Researcher: A tryptophan on one of the target's helices marks this site, with hydrophobic side chains and several arginines nearby. The target is a DUF2285 domain-containing protein from Pseudomonadota, and the binder is a nanobody, numbered sequentially along its chain.

Target: MLRPRLDAPIADEPPNSDQLTDYDEVHVIHYVILLDAERDRVAWEDVAREALLIDPDREPARARRAYETHLARARWMANSGWQQMLRAGGVNDLRRHAPD

Starting nanobody: QVQLQESGGGLVAAGGSLRLSCAASGNNPRLIVFGWYRQAPGKERELVASILGDVMPYYADSVKGRFTISRDNAKNTVYLAMASLKPEDTAVYYCAANSDDSNVLNFDNPDGIDYWGQGTQVTVSS

In silico complex, binder last:
């Protein structure tokens, strides 16, 4: 069972899939942070440094790619992925899927 | 300690609209998921809609297109706008919320809910 964790390892790019992945389940709160930051017009460099833990001063291309790909995944999550996750009955709740 | 207070329920004719509100108060927890459950007579509580942050809504298939969930971040208040109401929507509606240190993916399971409101009756007459 996967649980969202802010301390989970962050990939340079999330999976690019039309389906939910384990990475998405673990990082759903990161996606919320990215969307909140975009709405509040926080600079992408600050988001990469603080949320994605990639220093844009040392690794600007890596940081920008991680920011852009995670933000795109977050938008997909908001439009489609979150609905899939809850409609399936929560992939982390084995009690709902286990035989009694 | 969080308290959730619903308002806006009542009696409405089929095809009508209602707007439910739920205000959170208490020890200033970091609530990150809000939602609405409902329980009709003789049935189990079911998730109707939820919102993660203020950016990721979910709707049960039975209400999609008719109900809209939204959140006012400044007031720590969540709303359920209910339109095109049907007699089948008759139920007690419960506000629910989870904090950011819960497993937010458990929000579709009543046993995984951190905080419940007291419930508000919605009755849709034919």
């Amino acid at each position: 069972m996967l649980r969202p964790r802010l301390d989970a390892p962050i990939a340079d790019e999330p999976p690019n899939s039309d389906q939910l992945t384990d990475y998405d389940e673990v990082h759903v709160i990161h996606y919320v942070i990215l969307l909140d930051a975009e709405r509040d017009r926080v600079a992408w460099e600050d988001v990469a440094r603080e949320a994605l833990l990639i220093d844009p001063d040392r690794e600007p291309a890596r940081a920008r790619r991680a920011y852009e790909t995670h933000l795109a995944r977050a938008r997909w999550m908001a439009n489609s992925g979150w609905q899939q996750m809850l409609r399936a009955g929560g992939v982390n709740d084995l009690r709902r899927h286990a035989p009694d | 300690q969080v308290q959730l207070q619903e308002s806006g329920g009542g009696l409405v004719a089929a095809g009508g609209s209602l707007r439910l509100s739920c205000a959170a108060s208490g020890n200033n927890p970091r609530l990150i998921v809000f939602g609405w459950y409902r329980q009709a007579p003789g049935k189990e509580r079911e998730l109707v809609a939820s919102i993660l942050g203020d950016v990721m809504p979910y709707y049960a298939d039975s209400v999609k297109g008719r109900f809209t969930i939204s959140r006012d971040n400044a007031k720590n208040t969540v709303y359920l706008a209910m339109a095109s109401l049907k007699p089948e929507d008759t139920a007690v509606y419960y506000c629910a919320a989870n904090s950011d240190d819960s497993n937010v993916l458990n929000f579709d399971n009543p046993d995984g809910i951190d905080y419940w409101g007291q419930g508000t009756q919605v009755t849709v007459s034919s």

Modeller: That tryptophan is Trp82, and the nanobody reaches it through CDR2 and CDR3. Every structure and verdict here comes from computation, with no affinity measured. Each design is built on the best so far, the incumbent, and compared with it.

Researcher: What happens with Met56Phe in CDR2, plus Asn106Asp and Asn109Met in CDR3?

Modeller: Met56 lies against target Tyr31, Val32, Met77, Ala78 and Trp82, and its backbone hydrogen-bonds to Trp82. Asn106 grazes target Asn92, and Asn109 has no steady partner. The calculation disfavors the design and finds no reliable pose. A rigid ring may fit poorly where flexible methionine sits, though the other substitutions could contribute.

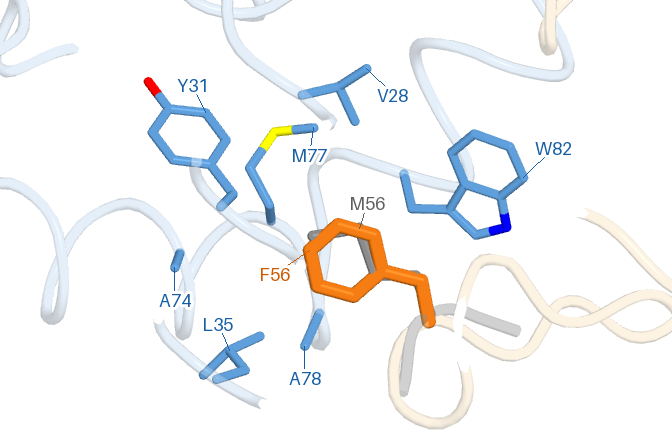
Met56Phe near target Tyr31, Met77 and Trp82, with the old side chain gray, the new one orange and target residues blue. The close-ups each come from a single predicted structure, whose polar contacts are dashed; the text follows the consensus of the predictions, so the two can differ.

Researcher: And Asp54Asn with Tyr58Glu, both in CDR2?

Modeller: Asp54 forms a salt bridge with target Arg39, close to the like charge of target Asp36. Tyr58 rests on target Gln83, Leu86 and Arg87. This pair is disfavored, with the docking left uncertain. Removing both a charge pair and a broad aromatic surface probably costs too much.

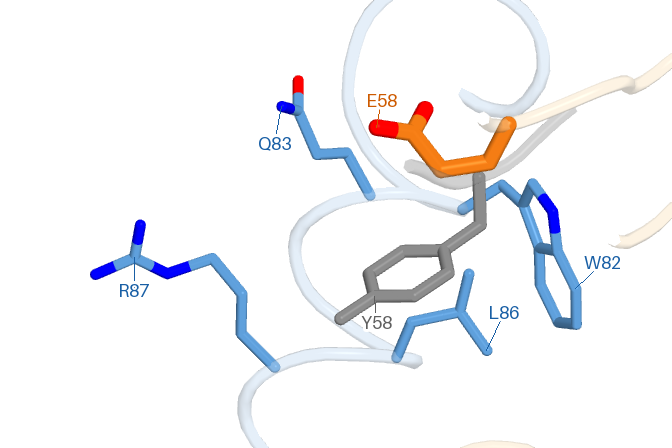
Tyr58Glu beside target Gln83, Leu86 and Arg87.

Researcher: How about Ile32Phe in CDR1, with Ser50Asp and Tyr58Val in CDR2?

Modeller: Ile32 brushes target Ile29, Ser50 brushes target Trp82 and Leu86, and Tyr58 covers that same leucine. The design is disfavored and cannot be placed confidently. Valine may be too short to replace the ring, and aspartate would bring charge against hydrophobic groups.

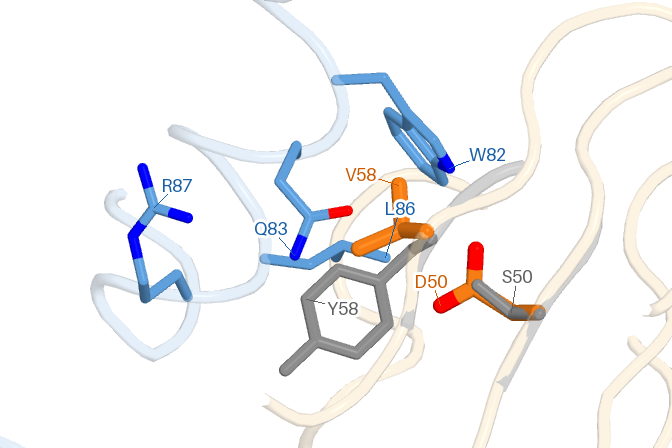
Tyr58Val and Ser50Asp, overlaid on the earlier pose, near target Trp82 and Leu86.

Researcher: Suppose CDR2 takes Leu52Val, Asp54Glu and Tyr58Arg.

Modeller: Leu52 contacts target Val32 and Trp82, while Asp54 and Tyr58 hold the salt bridge and packing already described. The calculation disfavors these together, and no dependable complex emerges. Valine shortens a hydrophobic contact, and the new arginine might repel target Arg87.

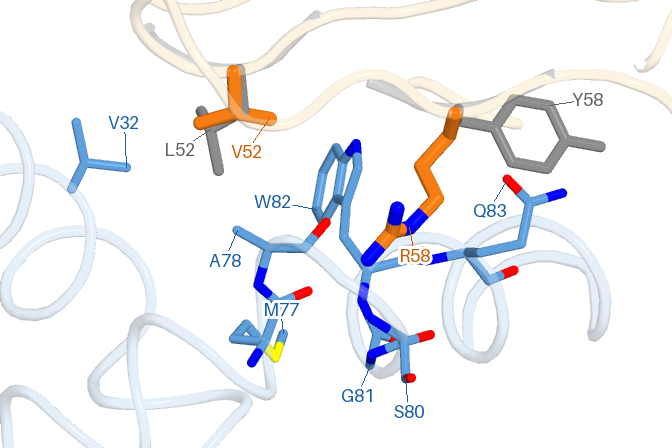
Tyr58Arg and Leu52Val, overlaid on the earlier pose, with target Val32, Trp82 and Gln83.

Researcher: What of Asp54Gly, with Asp101Glu and Asn103Lys in CDR3?

Modeller: Asp54 pairs with target Arg39, Asp101 skims target Arg3, and Asn103 leans on Arg3. The calculation sees little difference, so the incumbent stays. Gly54 makes a backbone hydrogen bond to Arg39, Glu101 reaches target Leu6 and Ile29, and Lys103 has no stable contact. Gains and losses may cancel.

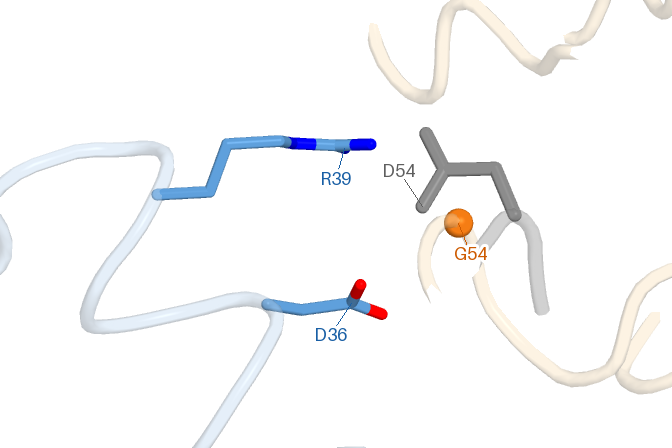
Asp54Gly beside target Asp36 and Arg39.

Researcher: And the CDR2 neighbors, Val55Ile and Met56Tyr?

Modeller: Val55 touches target Leu35, and Met56 sits between target Tyr31 and Trp82. The design is disfavored, without a trustworthy pose. Both side chains grow, so crowding against the helices is plausible.

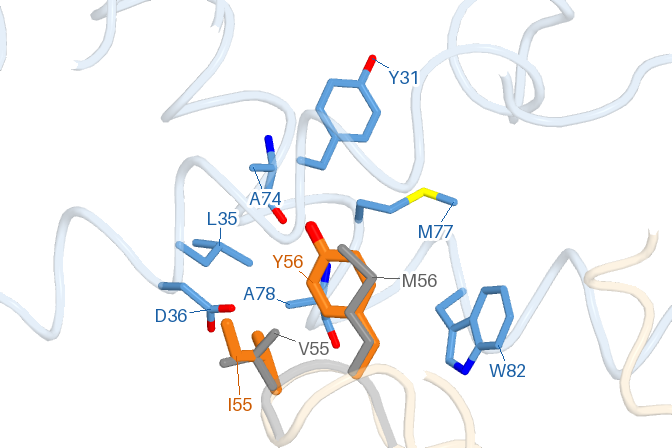
Met56Tyr and Val55Ile, overlaid on the earlier pose, near target Tyr31, Leu35 and Trp82.

Researcher: How do Tyr58Leu and Tyr59Trp fare?

Modeller: Tyr58 spans target Gln83, Leu86 and Arg87, and Tyr59 makes a backbone hydrogen bond to Gln83. The calculation disfavors the pair and settles on no clear arrangement. A backbone bond need not depend on its side chain, so I suspect the lost ring at 58, although it is not changed alone.

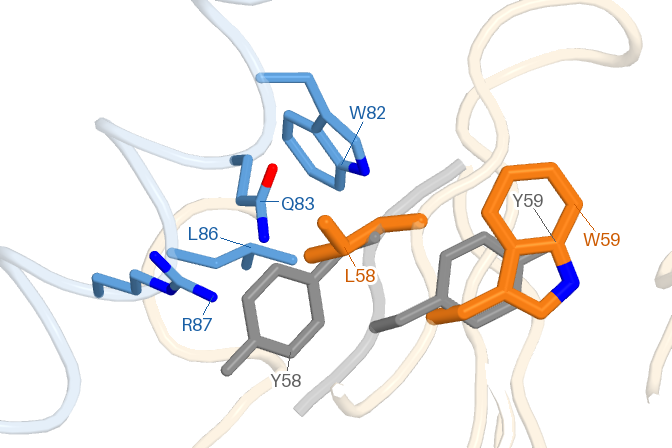
Tyr58Leu and Tyr59Trp beside target Gln83, Leu86 and Arg87.

Researcher: What about Val55Ala with Asp108Arg in CDR3?

Modeller: Val55 meets target Leu35, and Asp108 lies on target Gly89, hydrogen-bonding to its backbone. This design is strongly favored and becomes the incumbent. Arg108 lies against target Leu86 and Gly89 and hydrogen-bonds to the Leu86 backbone, while Ala55 only grazes target Leu35 and Ala78. Binder Ile32 gains target Val32, and binder Val33 gains Trp82. Arginine's reach and alanine's smaller size may let the nanobody seat closer, but their shares cannot be separated.

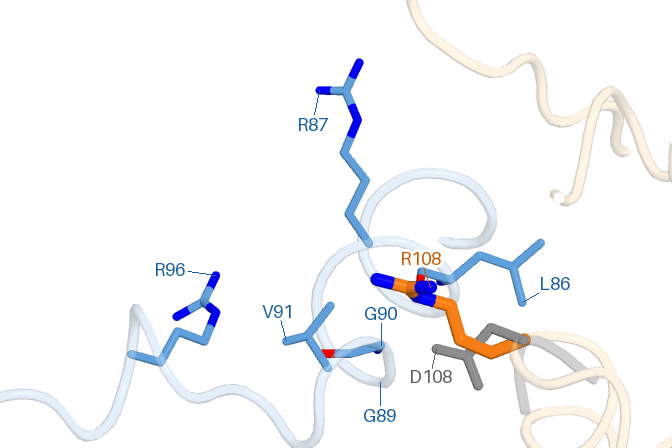
Asp108Arg beside target Leu86, Arg87 and Gly89.

Researcher: On that background, what do Ile32Leu, Ser50Arg and Tyr58Asp do?

Modeller: Here Ile32 contacts target Ile29 and Val32, Ser50 hydrogen-bonds to Trp82, and Tyr58 covers target Gln83 and Leu86. The calculation strongly disfavors the design, and its placement becomes unreliable. Two new charges beside Trp82 and Leu86 would probably be costly to bury.

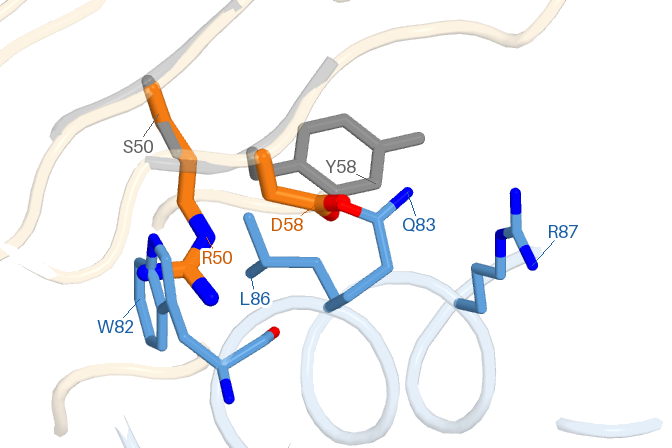
Tyr58Asp and Ser50Arg, overlaid on the earlier pose, near target Trp82 and Leu86.

Researcher: And Gly53Val with Tyr59Val in CDR2?

Modeller: Gly53 lightly touches target Val32, and Tyr59 keeps its backbone bond to target Gln83. These are heavily disfavored, with no convincing pose. Glycine permits backbone shapes that valine resists, so the loop may distort, or it may miss the tyrosine's support.

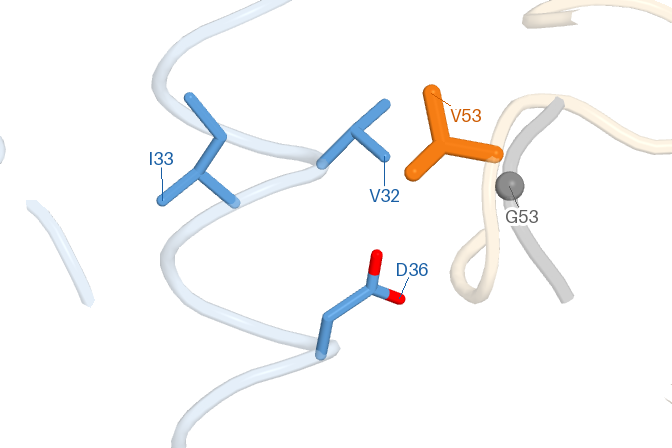
Gly53Val, overlaid on the earlier pose, near target Val32, Ile33 and Asp36.

Researcher: What about Ser50Tyr and Tyr58Ile, with Ser102Ala in CDR3?

Modeller: Ser50 bonds to Trp82, Tyr58 rests on target Gln83 and Leu86, and Ser102 just reaches target Arg3. The design is disfavored by a wide margin and has no well-defined docking. A ring at 50 may lack room, and isoleucine may not replace the flat face at 58.

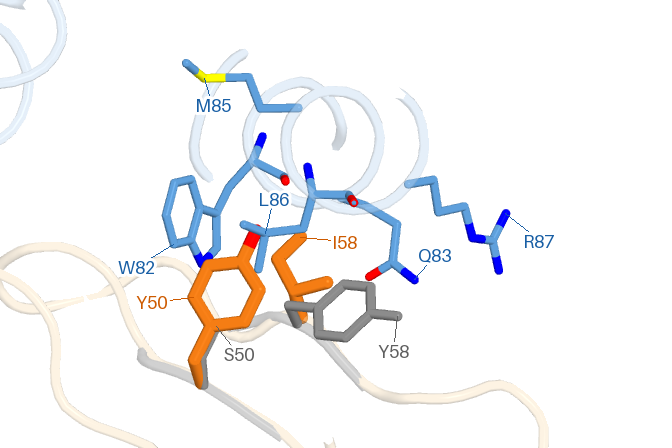
Tyr58Ile and Ser50Tyr, overlaid on the earlier pose, with target Trp82, Gln83 and Leu86.

Researcher: Take Ser102Arg alone.

Modeller: Ser102 has only that faint contact with target Arg3. The calculation is essentially indifferent, and the incumbent remains. Arg102 skims target Arg3 and Pro4, probably staying exposed enough to tolerate the like charge.

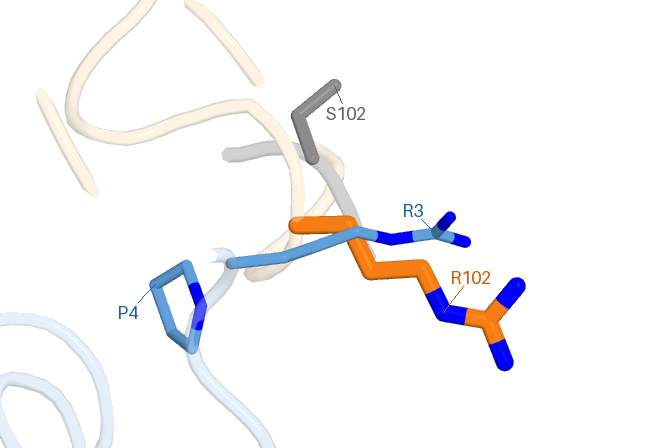
Ser102Arg near target Arg3 and Pro4.

Researcher: And Asn103Trp?

Modeller: Asn103 lies against target Met1 and Arg3. The substitution is strongly disfavored. Trp103 keeps Met1 but loses Arg3, while binder Val104 gains target Met85. The bulky ring may suit this N-terminal loop poorly, though the contacts hardly explain so large a drop.

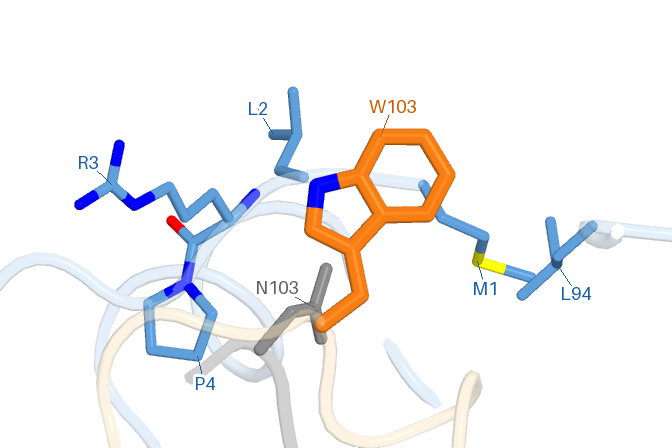
Asn103Trp beside target Met1, Leu2 and Arg3.

Researcher: What does Ser102Glu do?

Modeller: The serine, again, grazes target Arg3. The calculation favors glutamate, making this the incumbent. Glu102 itself only brushes target Arg3 and Pro4, but binder Asp101 gains target Ile29 and binder Leu105 gains target Pro4 and Glu25, while binder Ile32 loses target Val32. Attraction to Arg3 may help position CDR3, an advantage arginine would not offer.

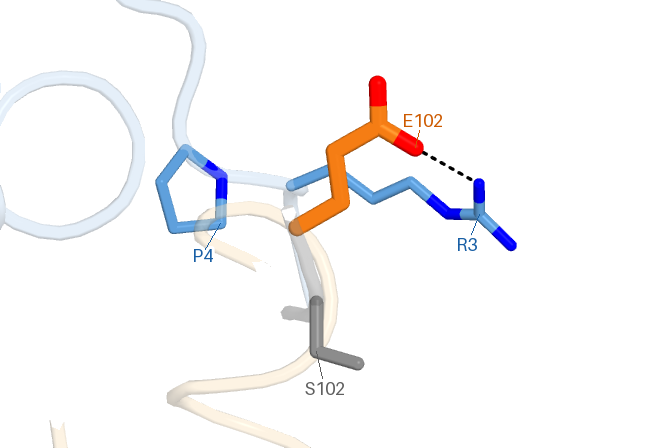
Ser102Glu near target Arg3 and Pro4.

Researcher: How does Asp54Gly fare by itself?

Modeller: Asp54 still bridges to target Arg39, near target Asp36. Alone, the substitution is disfavored. Gly54 makes a backbone hydrogen bond to Asp36, and binder Leu105 loses target Pro4 and Glu25. The salt bridge seems to outweigh the nearby repulsion, and the earlier neutral result may reflect its accompanying substitutions or different background.

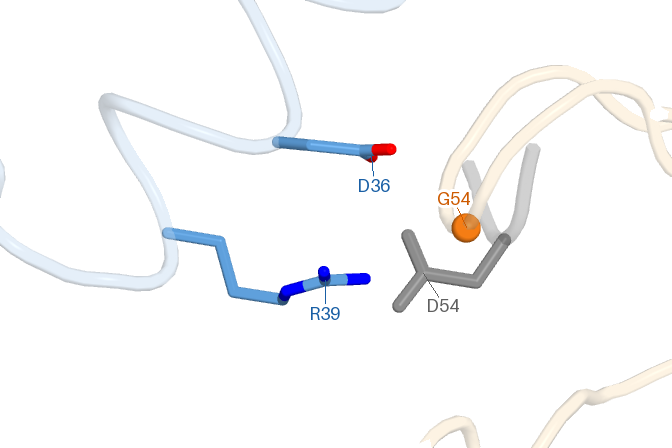
Asp54Gly with target Asp36 and Arg39.

Researcher: And Ser50Ile?

Modeller: In this incumbent, Ser50 sits in light contact with Trp82 and target Leu86. Isoleucine is disfavored by the calculation. It packs against Leu86, but binder Val33 loses Trp82, Met56 loses target Leu35, and the backbone bond to target Gln83 moves from binder Tyr59 to Pro57. The branched side chain appears to shift the surrounding interface.

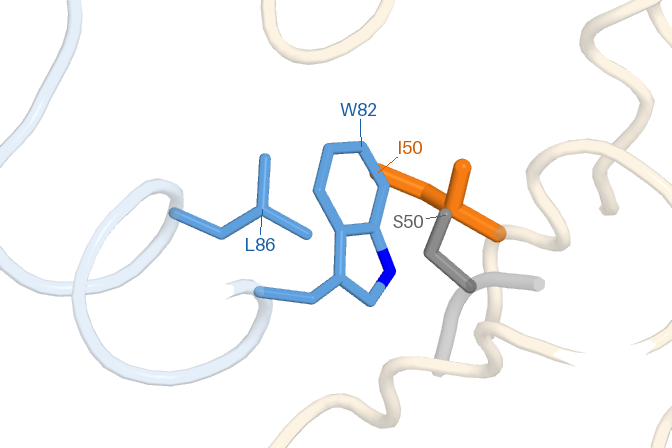
Ser50Ile beside target Trp82 and Leu86.

Researcher: What about Ala55Ile, with Leu105Ile and Arg108Leu in CDR3?

Modeller: Ala55 brushes target Leu35 and Ala78. Leu105 contacts target Met1, Pro4, Glu25 and Met85, and Arg108 lies on target Leu86 and Gly89, with a salt bridge to target Asp93. The calculation sharply disfavors the design and yields no credible pose. Crowding at 55, altered branching at 105 or the lost polar group at 108 could each contribute.

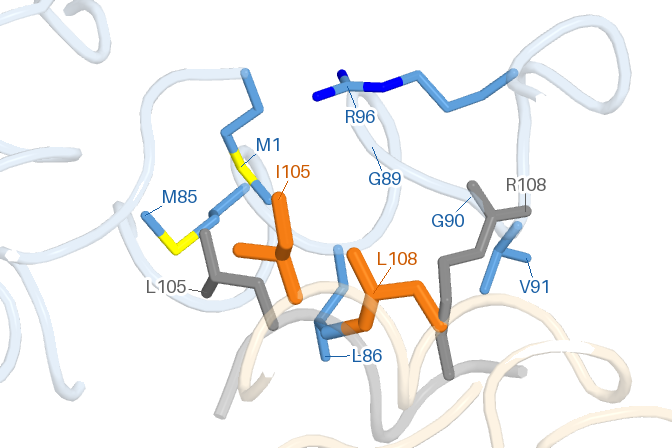
Arg108Leu and Leu105Ile near target Met1, Met85, Leu86 and Gly89.

Researcher: And Val33Ile in CDR1, with Arg108Thr and Gly112Ala in CDR3?

Modeller: Val33 touches Trp82, Arg108 has the contacts just described, and Gly112 has no consistent partner. The design comes out about level, leaving the incumbent in place. Ile33 keeps Trp82, Thr108 meets target Leu86 and Gly90, Ala112 stays clear, and binder Leu105 gains Trp82. The salt bridge at 108 looks dispensable in this combination.

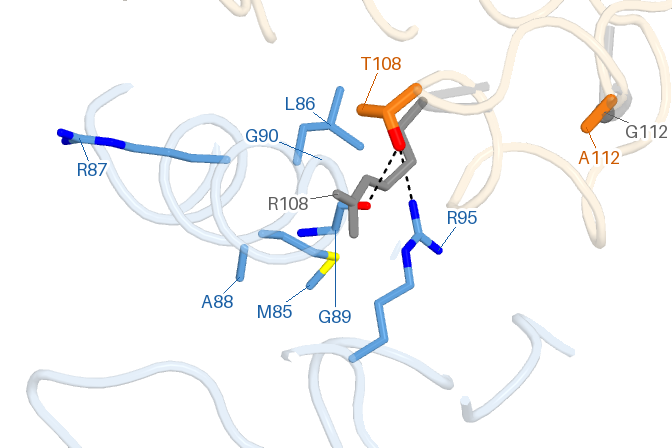
Arg108Thr and Gly112Ala with target Leu86, Gly89 and Gly90.

Researcher: What happens with Ile32Trp, Ser50Asn and Asp101Glu?

Modeller: Ile32 grazes target Ile29, Ser50 grazes Trp82 and target Leu86, and Asp101 rests on Ile29. The calculation favors this design, and it takes over as incumbent. Trp32 spreads across target Ile29 and Val32, and Asn50 both packs against and hydrogen-bonds to Trp82. Glu101 keeps Ile29, and binder Leu105 gains Trp82. Wider hydrophobic coverage and a compact polar partner for Trp82 may both help, but neither is isolated.

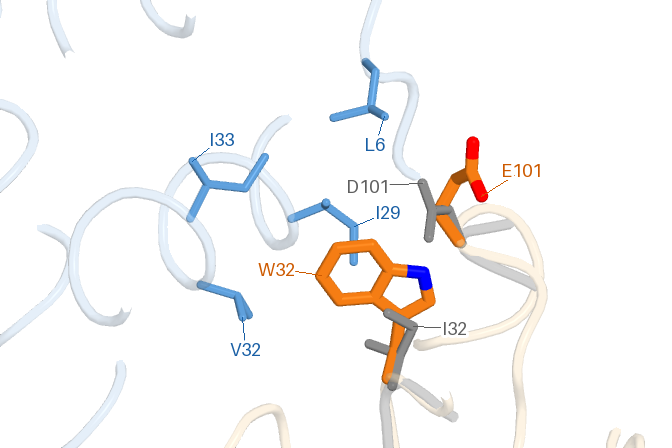
Asp101Glu and Ile32Trp beside target Leu6, Ile29 and Val32.

Researcher: Which design is best overall?

Modeller: That one, carrying Ile32Trp, Ser50Asn, Val55Ala, Asp101Glu, Ser102Glu and Asp108Arg. It is strongly favored over the start, and its predicted interface is confident.

Final nanobody: QVQLQESGGGLVAAGGSLRLSCAASGNNPRLWVFGWYRQAPGKERELVANILGDAMPYYADSVKGRFTISRDNAKNTVYLAMASLKPEDTAVYYCAANSDEENVLNFRNPDGIDYWGQGTQVTVSS

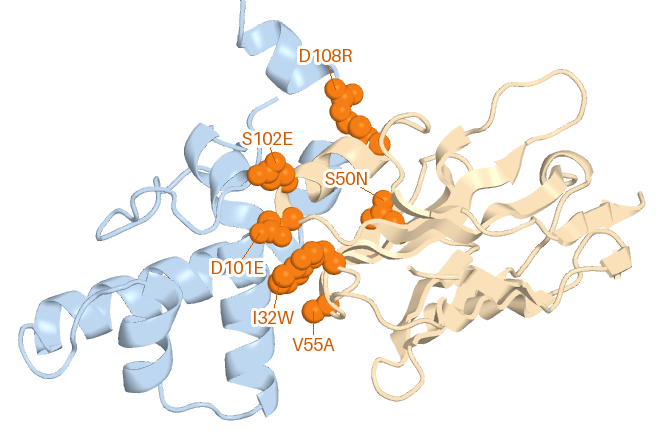
The whole final complex, with the target pale blue, the binder pale orange and side chains that differ from the start as orange spheres.

Researcher: So what does this target want from a binder?

Modeller: The predictions favor surrounding Trp82 with hydrophobic side chains, here binder Val33, Leu52, Met56, Val104 and Leu105, plus a compact hydrogen-bonding residue at 50. They favor flexible methionine at 56, tyrosine at 58 over target Gln83 and Leu86, and small residues at 53 and 55. In the best design, a broad ring at 32 covers target Ile29 and Val32, and arginine at 108 meets Leu86, where threonine also appears tolerable.

Around that core, the modelled complex pairs opposite charges: binder Asp54 with target Arg39, Glu102 with target Arg3, framework Asp61 with target Arg87, and Arg30 with target Asp36.

Taken singly, glycine at 54, isoleucine at 50 and tryptophan at 103 are disfavored. On weaker evidence, because they come in combinations, the predictions also argue against replacing Tyr58, putting rings at 56, enlarging 53 or 55, and placing a charge or a ring at 50.